The surface covered by the binder lay on a PemK-like protein from Gammaproteobacteria and was made up of several strands, their adjoining loops and a helical stretch near the C-terminus. The binder was a helical minibinder of 65 residues. All structures and binding effects described here were inferred by computation, and none was observed in an experiment.

Target sequence: MAQLRINGNVRIGHVYDCNFGQFKKNGGGCTVSRDEAEIDYNYRIPNEMIKVRSVIVIGKHRGAYIVVPISATKEEAKKKEKEPEFQGFHVKLEHTDIPTTPRYPYGVDRWALCNLVTTVDGGRLQDLYNSESRSFVKAQKVSDETLDKIRKGVVIAIGLRDLVK

Starting binder sequence: GRREAYPAAFGFLASVGRRGGDDDDYRRVREIRRFLEENPDDDSDIARWVRMLVEALVRRFEAAR

Structure prediction before any mutation:
Amino acid sequence: MAQLRINGNVRIGHVYDCNFGQFKKNGGGCTVSRDEAEIDYNYRIPNEMIKVRSVIVIGKHRGAYIVVPISATKEEAKKKEKEPEFQGFHVKLEHTDIPTTPRYPYGVDRWALCNLVTTVDGGRLQDLYNSESRSFVKAQKVSDETLDKIRKGVVIAIGLRDLVK
Amino acid sequence: GRREAYPAAFGFLASVGRRGGDDDDYRRVREIRRFLEENPDDDSDIARWVRMLVEALVRRFEAAR
Repeated sequence: MAQLRINGNVRIGHVYDCNFGQFKKNGGGCTVSRDEAEIDYNYRIPNEMIKVRSVIVIGKHRGAYIVVPISATKEEAKKKEKEPEFQGFHVKLEHTDIPTTPRYPYGVDRWALCNLVTTVDGGRLQDLYNSESRSFVKAQKVSDETLDKIRKGVVIAIGLRDLVK
Repeated sequence: GRREAYPAAFGFLASVGRRGGDDDDYRRVREIRRFLEENPDDDSDIARWVRMLVEALVRRFEAAR
């Protein structure tokens, strides 16, 4: 039986897959009544985050983590970088910041979406899976320069741009 | 417990930062500040984020008075 796979402890600056959940699915003609066991609190997560996404960890406390999701070739990220109020909170990653896998081919631009910063339980995190090798990839740290830009991007995205120098 | 307090505090403070906040939010920010004062030895990355946010937000609220 496979366990949630992380090689060692979750570490700051490293990239993992995060299970943000899925849209709740109702049966065809049957409306499922609401109860505590079936409450899907994913309904408060932006649609662009509902699925398994790679994330960068930027904070840790007793099994809870601050994470920033990664997007590949997102049109919205490119548009928002040109608008003054959004400058600085979508951070372009270096191609070496993420392990190369079929999901993340080398040479494809990827962005940390600092405006989607959130906190998650560590149980949602696992190492990236390489479907070609059918194995989990050892977590990789983004460069220190990238991590610094992401931290600053988070500060900007939460409305505290004055703290960034 | 304390495990849930810091992630919840981060989320709330980030929201206040984005939207500006009102007097009710300022009161809650001060409650979080008191919690931090009661837990001075918490030196985790999230605790440091929360302290930074609390300090910045208190200054912003007080400058607006």

Each candidate carried one replacement in the binder and was compared with the working design, the best sequence found up to that point. The starting sequence, which could not be placed reliably on the target, was the first working design.

The first candidate, R18K, exchanged one positive side chain for another in helix 1, where the arginine had no dependable contacts to assign. Versus the working design, it was predicted to bind about equally well. Its position on the target was still uncertain, and R18 was retained.

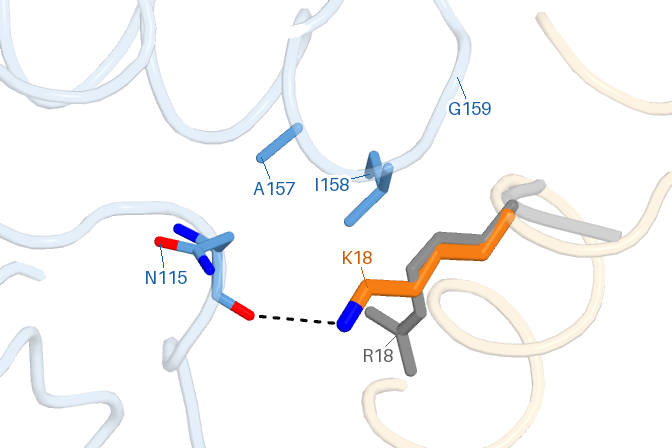
R18K near target N115, A157, I158 and G159, with the old side chain in gray, the new one in orange and target residues in blue. These views use one predicted model apiece and draw its polar contacts as dashes; the description keeps to bonds found in a majority of the models.

R59I put a branched hydrocarbon in place of a helix 3 arginine whose partners were likewise unknown. Relative to the working design, it made a poorer predicted binder. No reliable arrangement of the complex emerged to explain the decline.

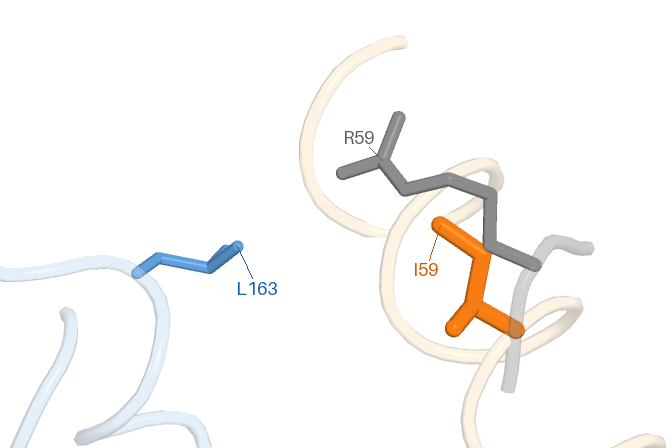
R59I beside target L163.

L53E introduced a negative charge into helix 3, at a leucine with no established contacts. The modelled complex held together less tightly than that of the working design. Its geometry remained uncertain, so the loss of a useful hydrophobic surface was only a possible explanation.

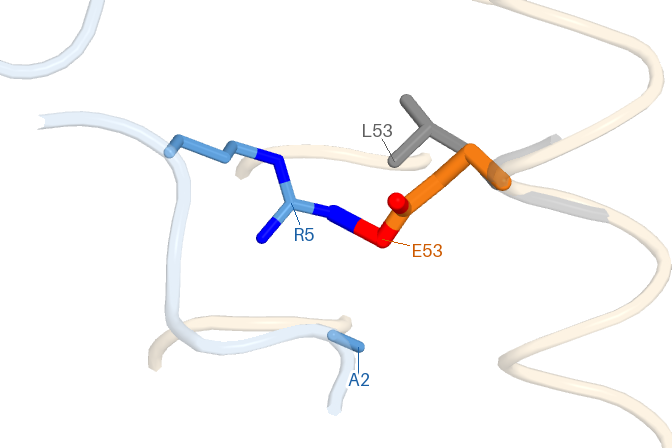
L53E with target A2 and R5, the old binder superimposed on the new pose.

G11L gave a large nonpolar side chain to a helix 1 glycine, again without known partners. When assessed, the candidate was predicted to outperform the working design by a wide margin. The binder now took a defined position, with L11 resting against target T118 and T119. Leucine probably helped by covering these strand residues, and perhaps also by favoring a helix more than flexible glycine does. G11L was carried forward.

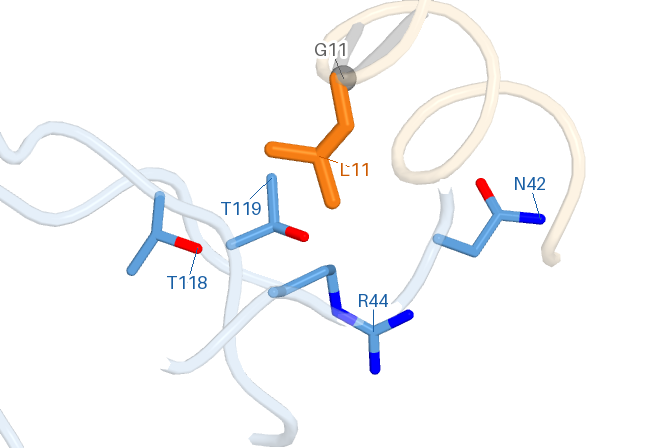
G11L among target N42, R44, T118 and T119.

D45M altered a helix 3 aspartate that lay against target I12 and G59 and shared a backbone hydrogen bond with target K60. With D45M in place, predicted binding fell. Methionine kept the packing but lost the backbone bond, while the hydrogen bond to target H61 passed from binder S44 to D42. The longer side chain may have shifted the start of the helix out of alignment.

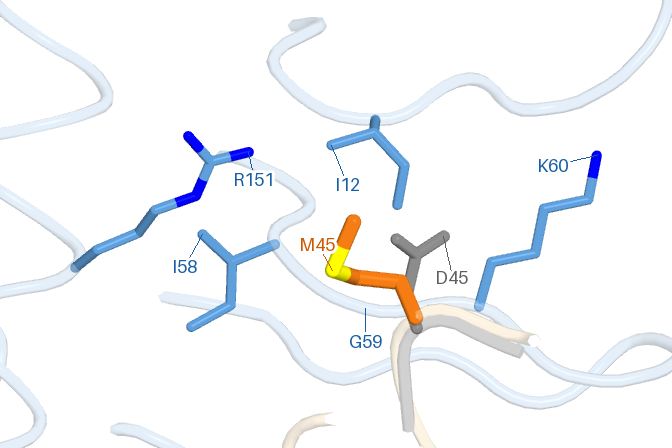
D45M with target I12, I58, G59, K60 and R151.

R60H replaced a helix 3 arginine that hydrogen-bonded to the backbone of target G159. Versus the working design, the candidate was computed to bind far worse. Histidine made no lasting contact with the target, presumably because it was too short to reach the loop that arginine had held.

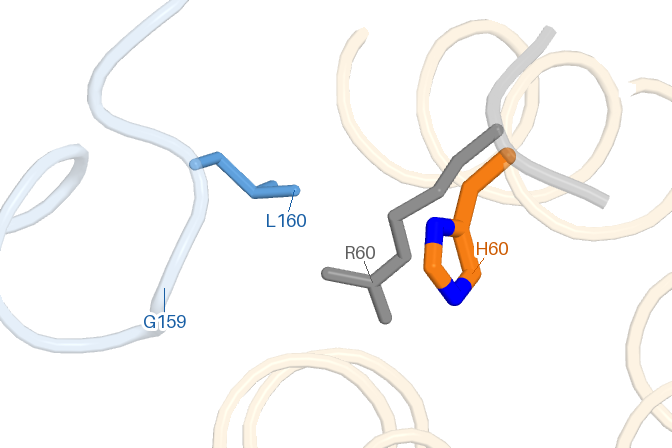
R60H near target G159 and L160.

D45E kept the negative charge but lengthened the residue that touched target I12 and G59 and bonded to the K60 backbone. Relative to the working design, it gave a roughly equivalent predicted binder. Glutamate preserved the packing, lost the backbone bond and formed a salt bridge with target R151. The new charge pair may have offset a loss that methionine could not. D45 stayed in the working design.

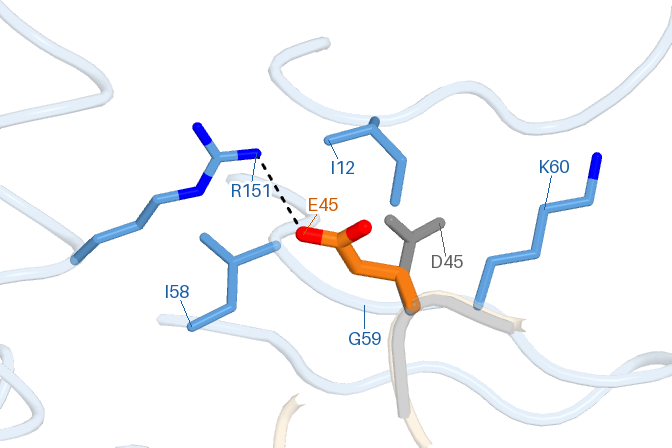
D45E with target I12, I58, G59, K60 and R151.

Y6S removed an aromatic ring in helix 1 that had leaned on target H61. The resulting complex was predicted to be much less tight than that of the working design. The binder could no longer be positioned with confidence, suggesting that the ring helped to seat helix 1 in a way that small, polar serine could not.

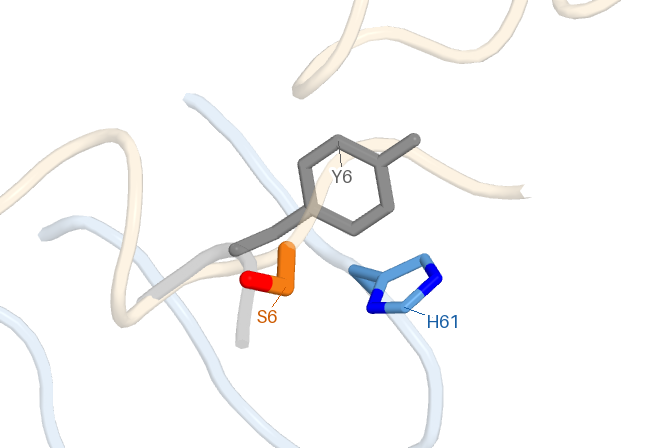
Y6S beside target H61.

R59I was tried again, now in the design containing L11, where the arginine just grazed target L163. On assessment, the candidate was expected to underperform the working design. Isoleucine found no stable partner on the target. So faint an original contact hardly explained the result, although a charged, helix-favoring residue may have suited this position better in both backgrounds.

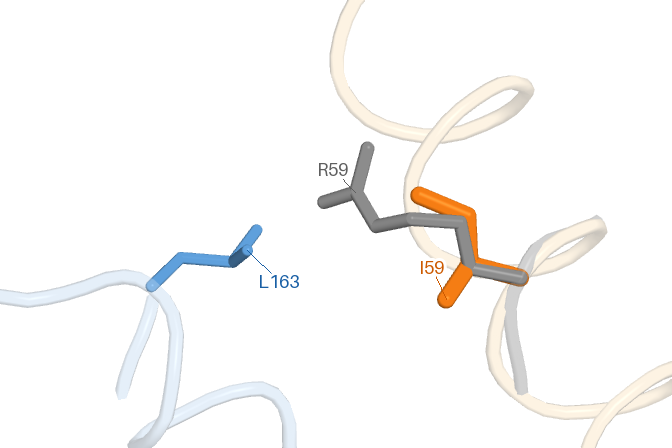
R59I in the L11 background, beside target L163.

D45S put a small hydroxyl side chain where aspartate had contacted target I12 and G59 and the backbone of K60. With D45S in place, predicted binding rose. Serine gave up the packing, but it kept the backbone-to-backbone bond and also hydrogen-bonded to the K60 backbone through its side chain. Taken with the methionine and glutamate results, this suggested that polar bonding mattered more here than bulk. D45S joined G11L in the working design.

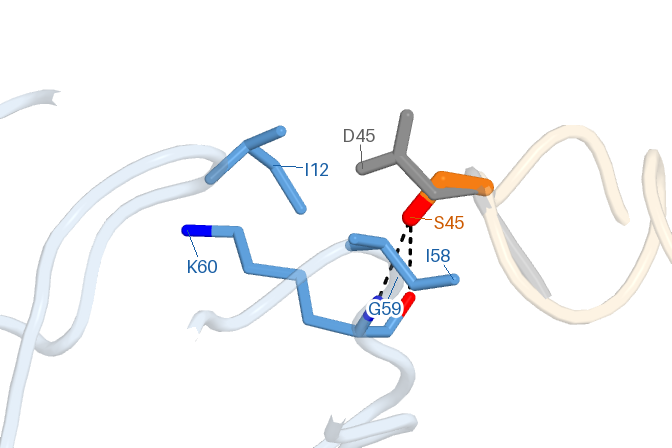
D45S with target I12, I58, G59 and K60.

R18L changed an arginine whose side chain hydrogen-bonded to the backbone of target N115, and which met target I158 through both packing and a backbone bond. Versus the working design, the candidate was predicted to bind far worse. Leucine maintained the I158 contacts but could not bond to N115, and binder M52 came away from target L163. The polar tip of arginine therefore seemed to supply something that hydrocarbon alone did not.

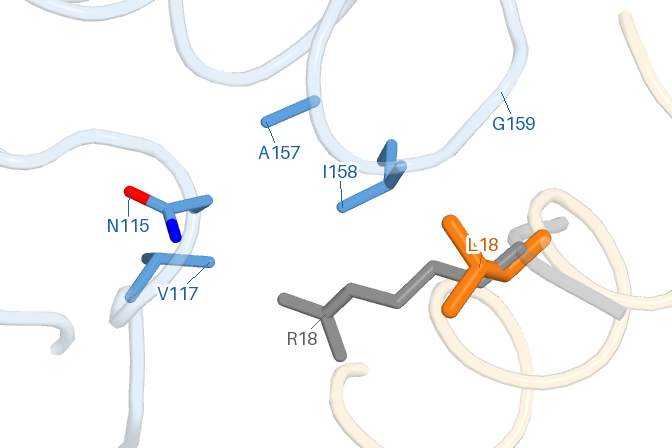
R18L among target N115, V117, A157, I158 and G159.

F10P placed proline within helix 1, where phenylalanine had nestled against target I66, V117 and T119. Relative to the working design, it made a much poorer binder in the prediction. No dependable placement survived. Proline both removed the aromatic surface and lacked the amide hydrogen needed within a helix, and either effect could have been responsible.

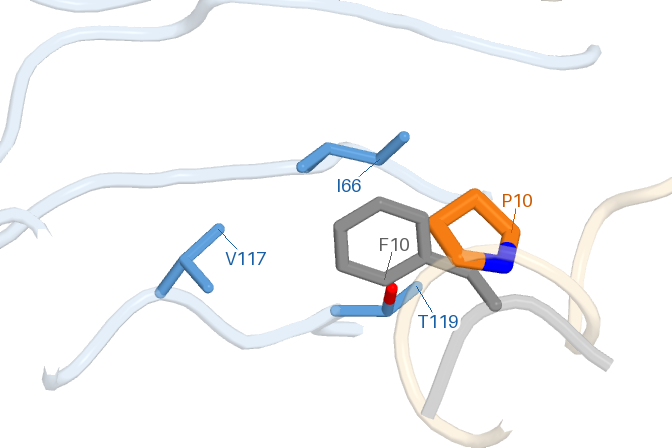
F10P with target I66, V117 and T119.

R60Q offered a neutral amide in place of the arginine that reached the backbone of target G159. The modelled complex was less tight than that of the working design. Glutamine only brushed target G159 and L160, without the hydrogen bond. As with histidine, being able to donate such a bond was apparently insufficient without the length or charge of arginine.

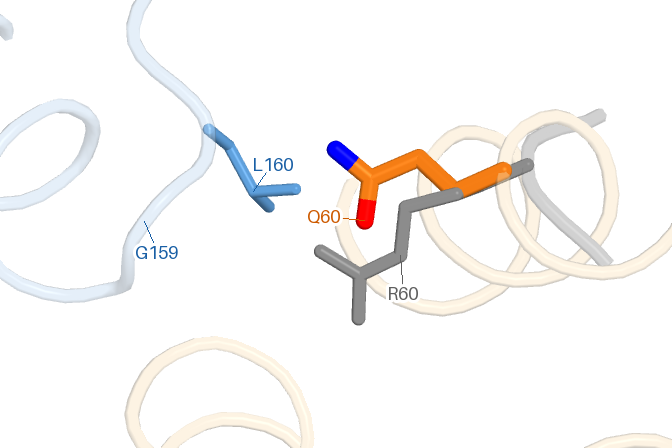
R60Q near target G159 and L160.

W49K replaced a helix 3 tryptophan that hydrogen-bonded to the backbone of target I58 and lay among target I58, I66, R151, V154 and V155. Once assessed, the candidate was predicted to underperform the working design severely. It had no well-defined position on the target. A flexible, charged lysine was probably ill suited to the largely hydrophobic space between strands and helix that the indole ring had filled.

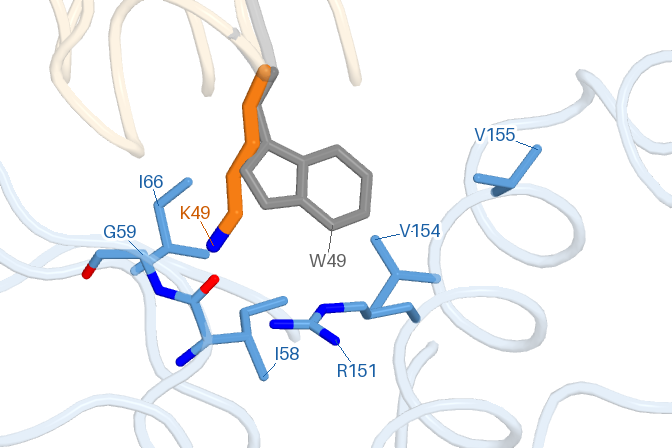
W49K superimposed on the earlier design's pose, with target I58, G59, I66, R151, V154 and V155.

R18V put a short, branched side chain at the arginine linking target N115 and I158. With R18V in place, computed binding fell. Like leucine, valine retained the I158 contacts and lost the bond to N115, strengthening the inference that this bond mattered. The penalty was smaller than with leucine, possibly because binder M52 stayed against target L163.

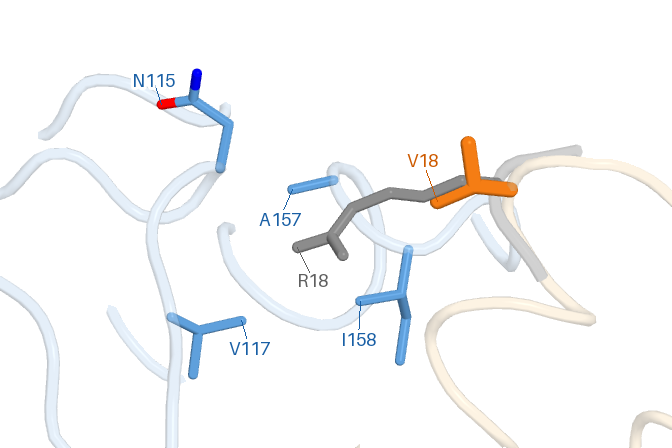
R18V with target N115, V117, A157 and I158.

I46Q introduced a polar group early in helix 3, where isoleucine touched target G59, K60, H61, Y65 and I66 and shared a backbone bond with K60. Versus the working design, it was expected to bind far worse. Glutamine kept that bond but lost G59 and Y65. Elsewhere, binder L11 parted from target T119 and binder M52 from target L163, although binder D42 gained packing with target H61 and binder S44 a bond to the K60 backbone. The cost of burying an amide probably outweighed those gains.

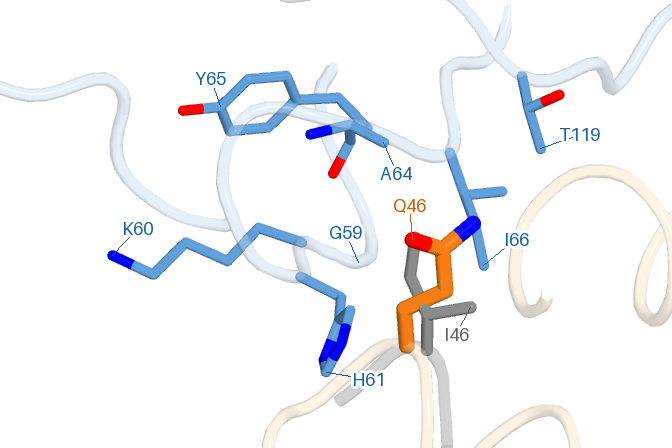
I46Q among target G59, K60, H61, A64, Y65, I66 and T119.

I46M exchanged the same isoleucine, with its contacts along target G59 to H61 and at Y65 and I66, for an unbranched nonpolar residue. Relative to the working design, it made a far better predicted binder. Methionine traded G59 for target A64 and kept the other contacts. At the binder's N-terminus, G1 and R3 gained hydrogen bonds to target R62. Binder S44 also bonded to the target K60 backbone, while S45 lost its backbone-to-backbone bond there. A flexible side chain that remained hydrophobic may have let the whole binder settle more favorably. I46M was added to the working design.

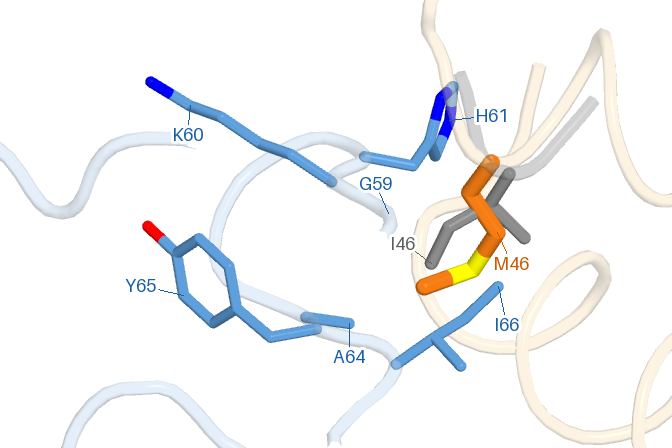
I46M among target G59, K60, H61, A64, Y65 and I66.

R3Y altered the N-terminal loop, where arginine lay against target R62, bonded to the backbones of R62 and G63, and formed a salt bridge with target D121. The complex was predicted to be about as tight as that of the working design. Tyrosine made no persistent contact, and binder G1 lost its bond to R62, but binder S45 regained its backbone bond with target K60. Either that recovery compensated, or the loop contacts were worth less than they appeared. R3 was kept.

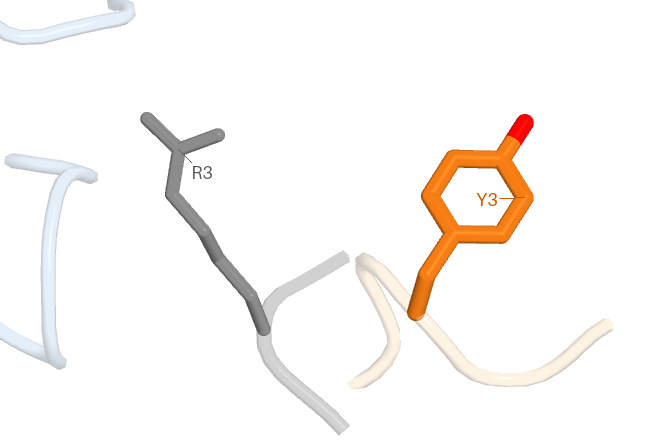
R3Y with the old binder superimposed on the new pose and no target residue near enough to be drawn.

G17I added bulk to a helix 1 glycine that lightly touched target I158 and G159. On assessment, the candidate was predicted to fall far short of the working design. Isoleucine pressed against I158, but binder G1 and R3 lost their hold on target R62. Because R3Y had shed similar contacts at no clear cost, their loss was more likely a symptom, perhaps of the larger side chain displacing helix 1.

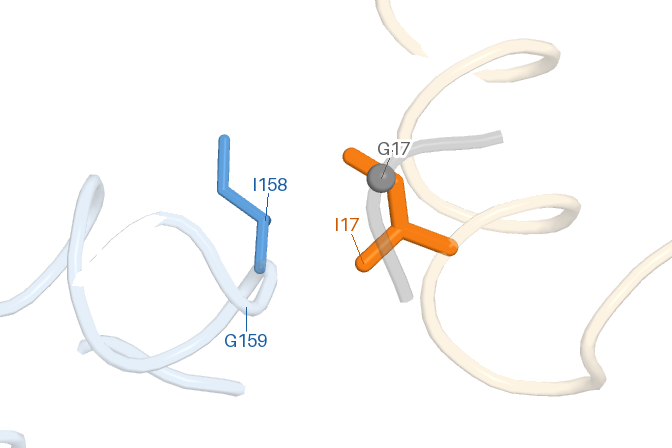
G17I beside target I158 and G159.

The best design overall was G11L/D45S/I46M. It was predicted to bind far better than the starting sequence, and its interface was modelled with confidence.

Final binder sequence: GRREAYPAAFLFLASVGRRGGDDDDYRRVREIRRFLEENPDDDSSMARWVRMLVEALVRRFEAAR

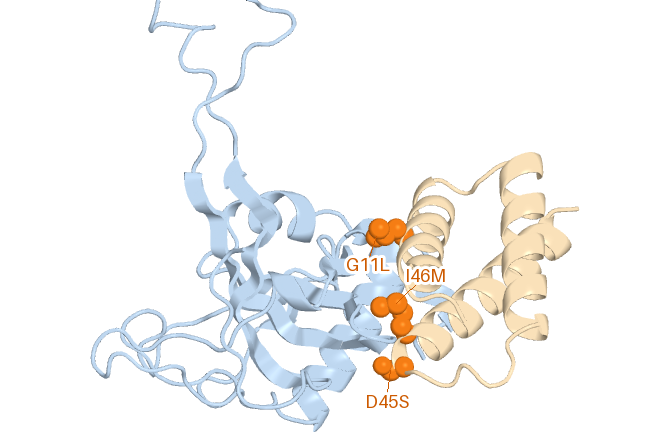
The whole final complex, with the target in pale blue, the binder in pale orange and the side chains of G11L/D45S/I46M as orange spheres.

The predictions favored a binder that laid the nonpolar faces of two helices across this target. On helix 1, that meant an aromatic Y6 against target H61, an aromatic F10 over target I66, V117, T119 and I158, and an aliphatic L11 on target T118 and T119. On helix 3, it meant a flexible, hydrophobic M46 beside target K60, H61 and A64 to I66, and the large ring of W49 between the target's strands and helix. Binder M52, L53 and A56 extended this face toward target I158, L160 and L163.

Around that core, the predictions favored side chains that bonded to the target's backbone: a small serine at binder position 45 for K60, and long arginines at positions 18 and 60 for N115 and G159. Arginine was also preferred to isoleucine at position 59, whereas position 3 tolerated tyrosine. They argued against polar or charged replacements at positions 46, 49 and 53, loss of the ring at 6, proline at 10, bulk at 17, methionine at 45, and shorter, uncharged residues at 18 and 60.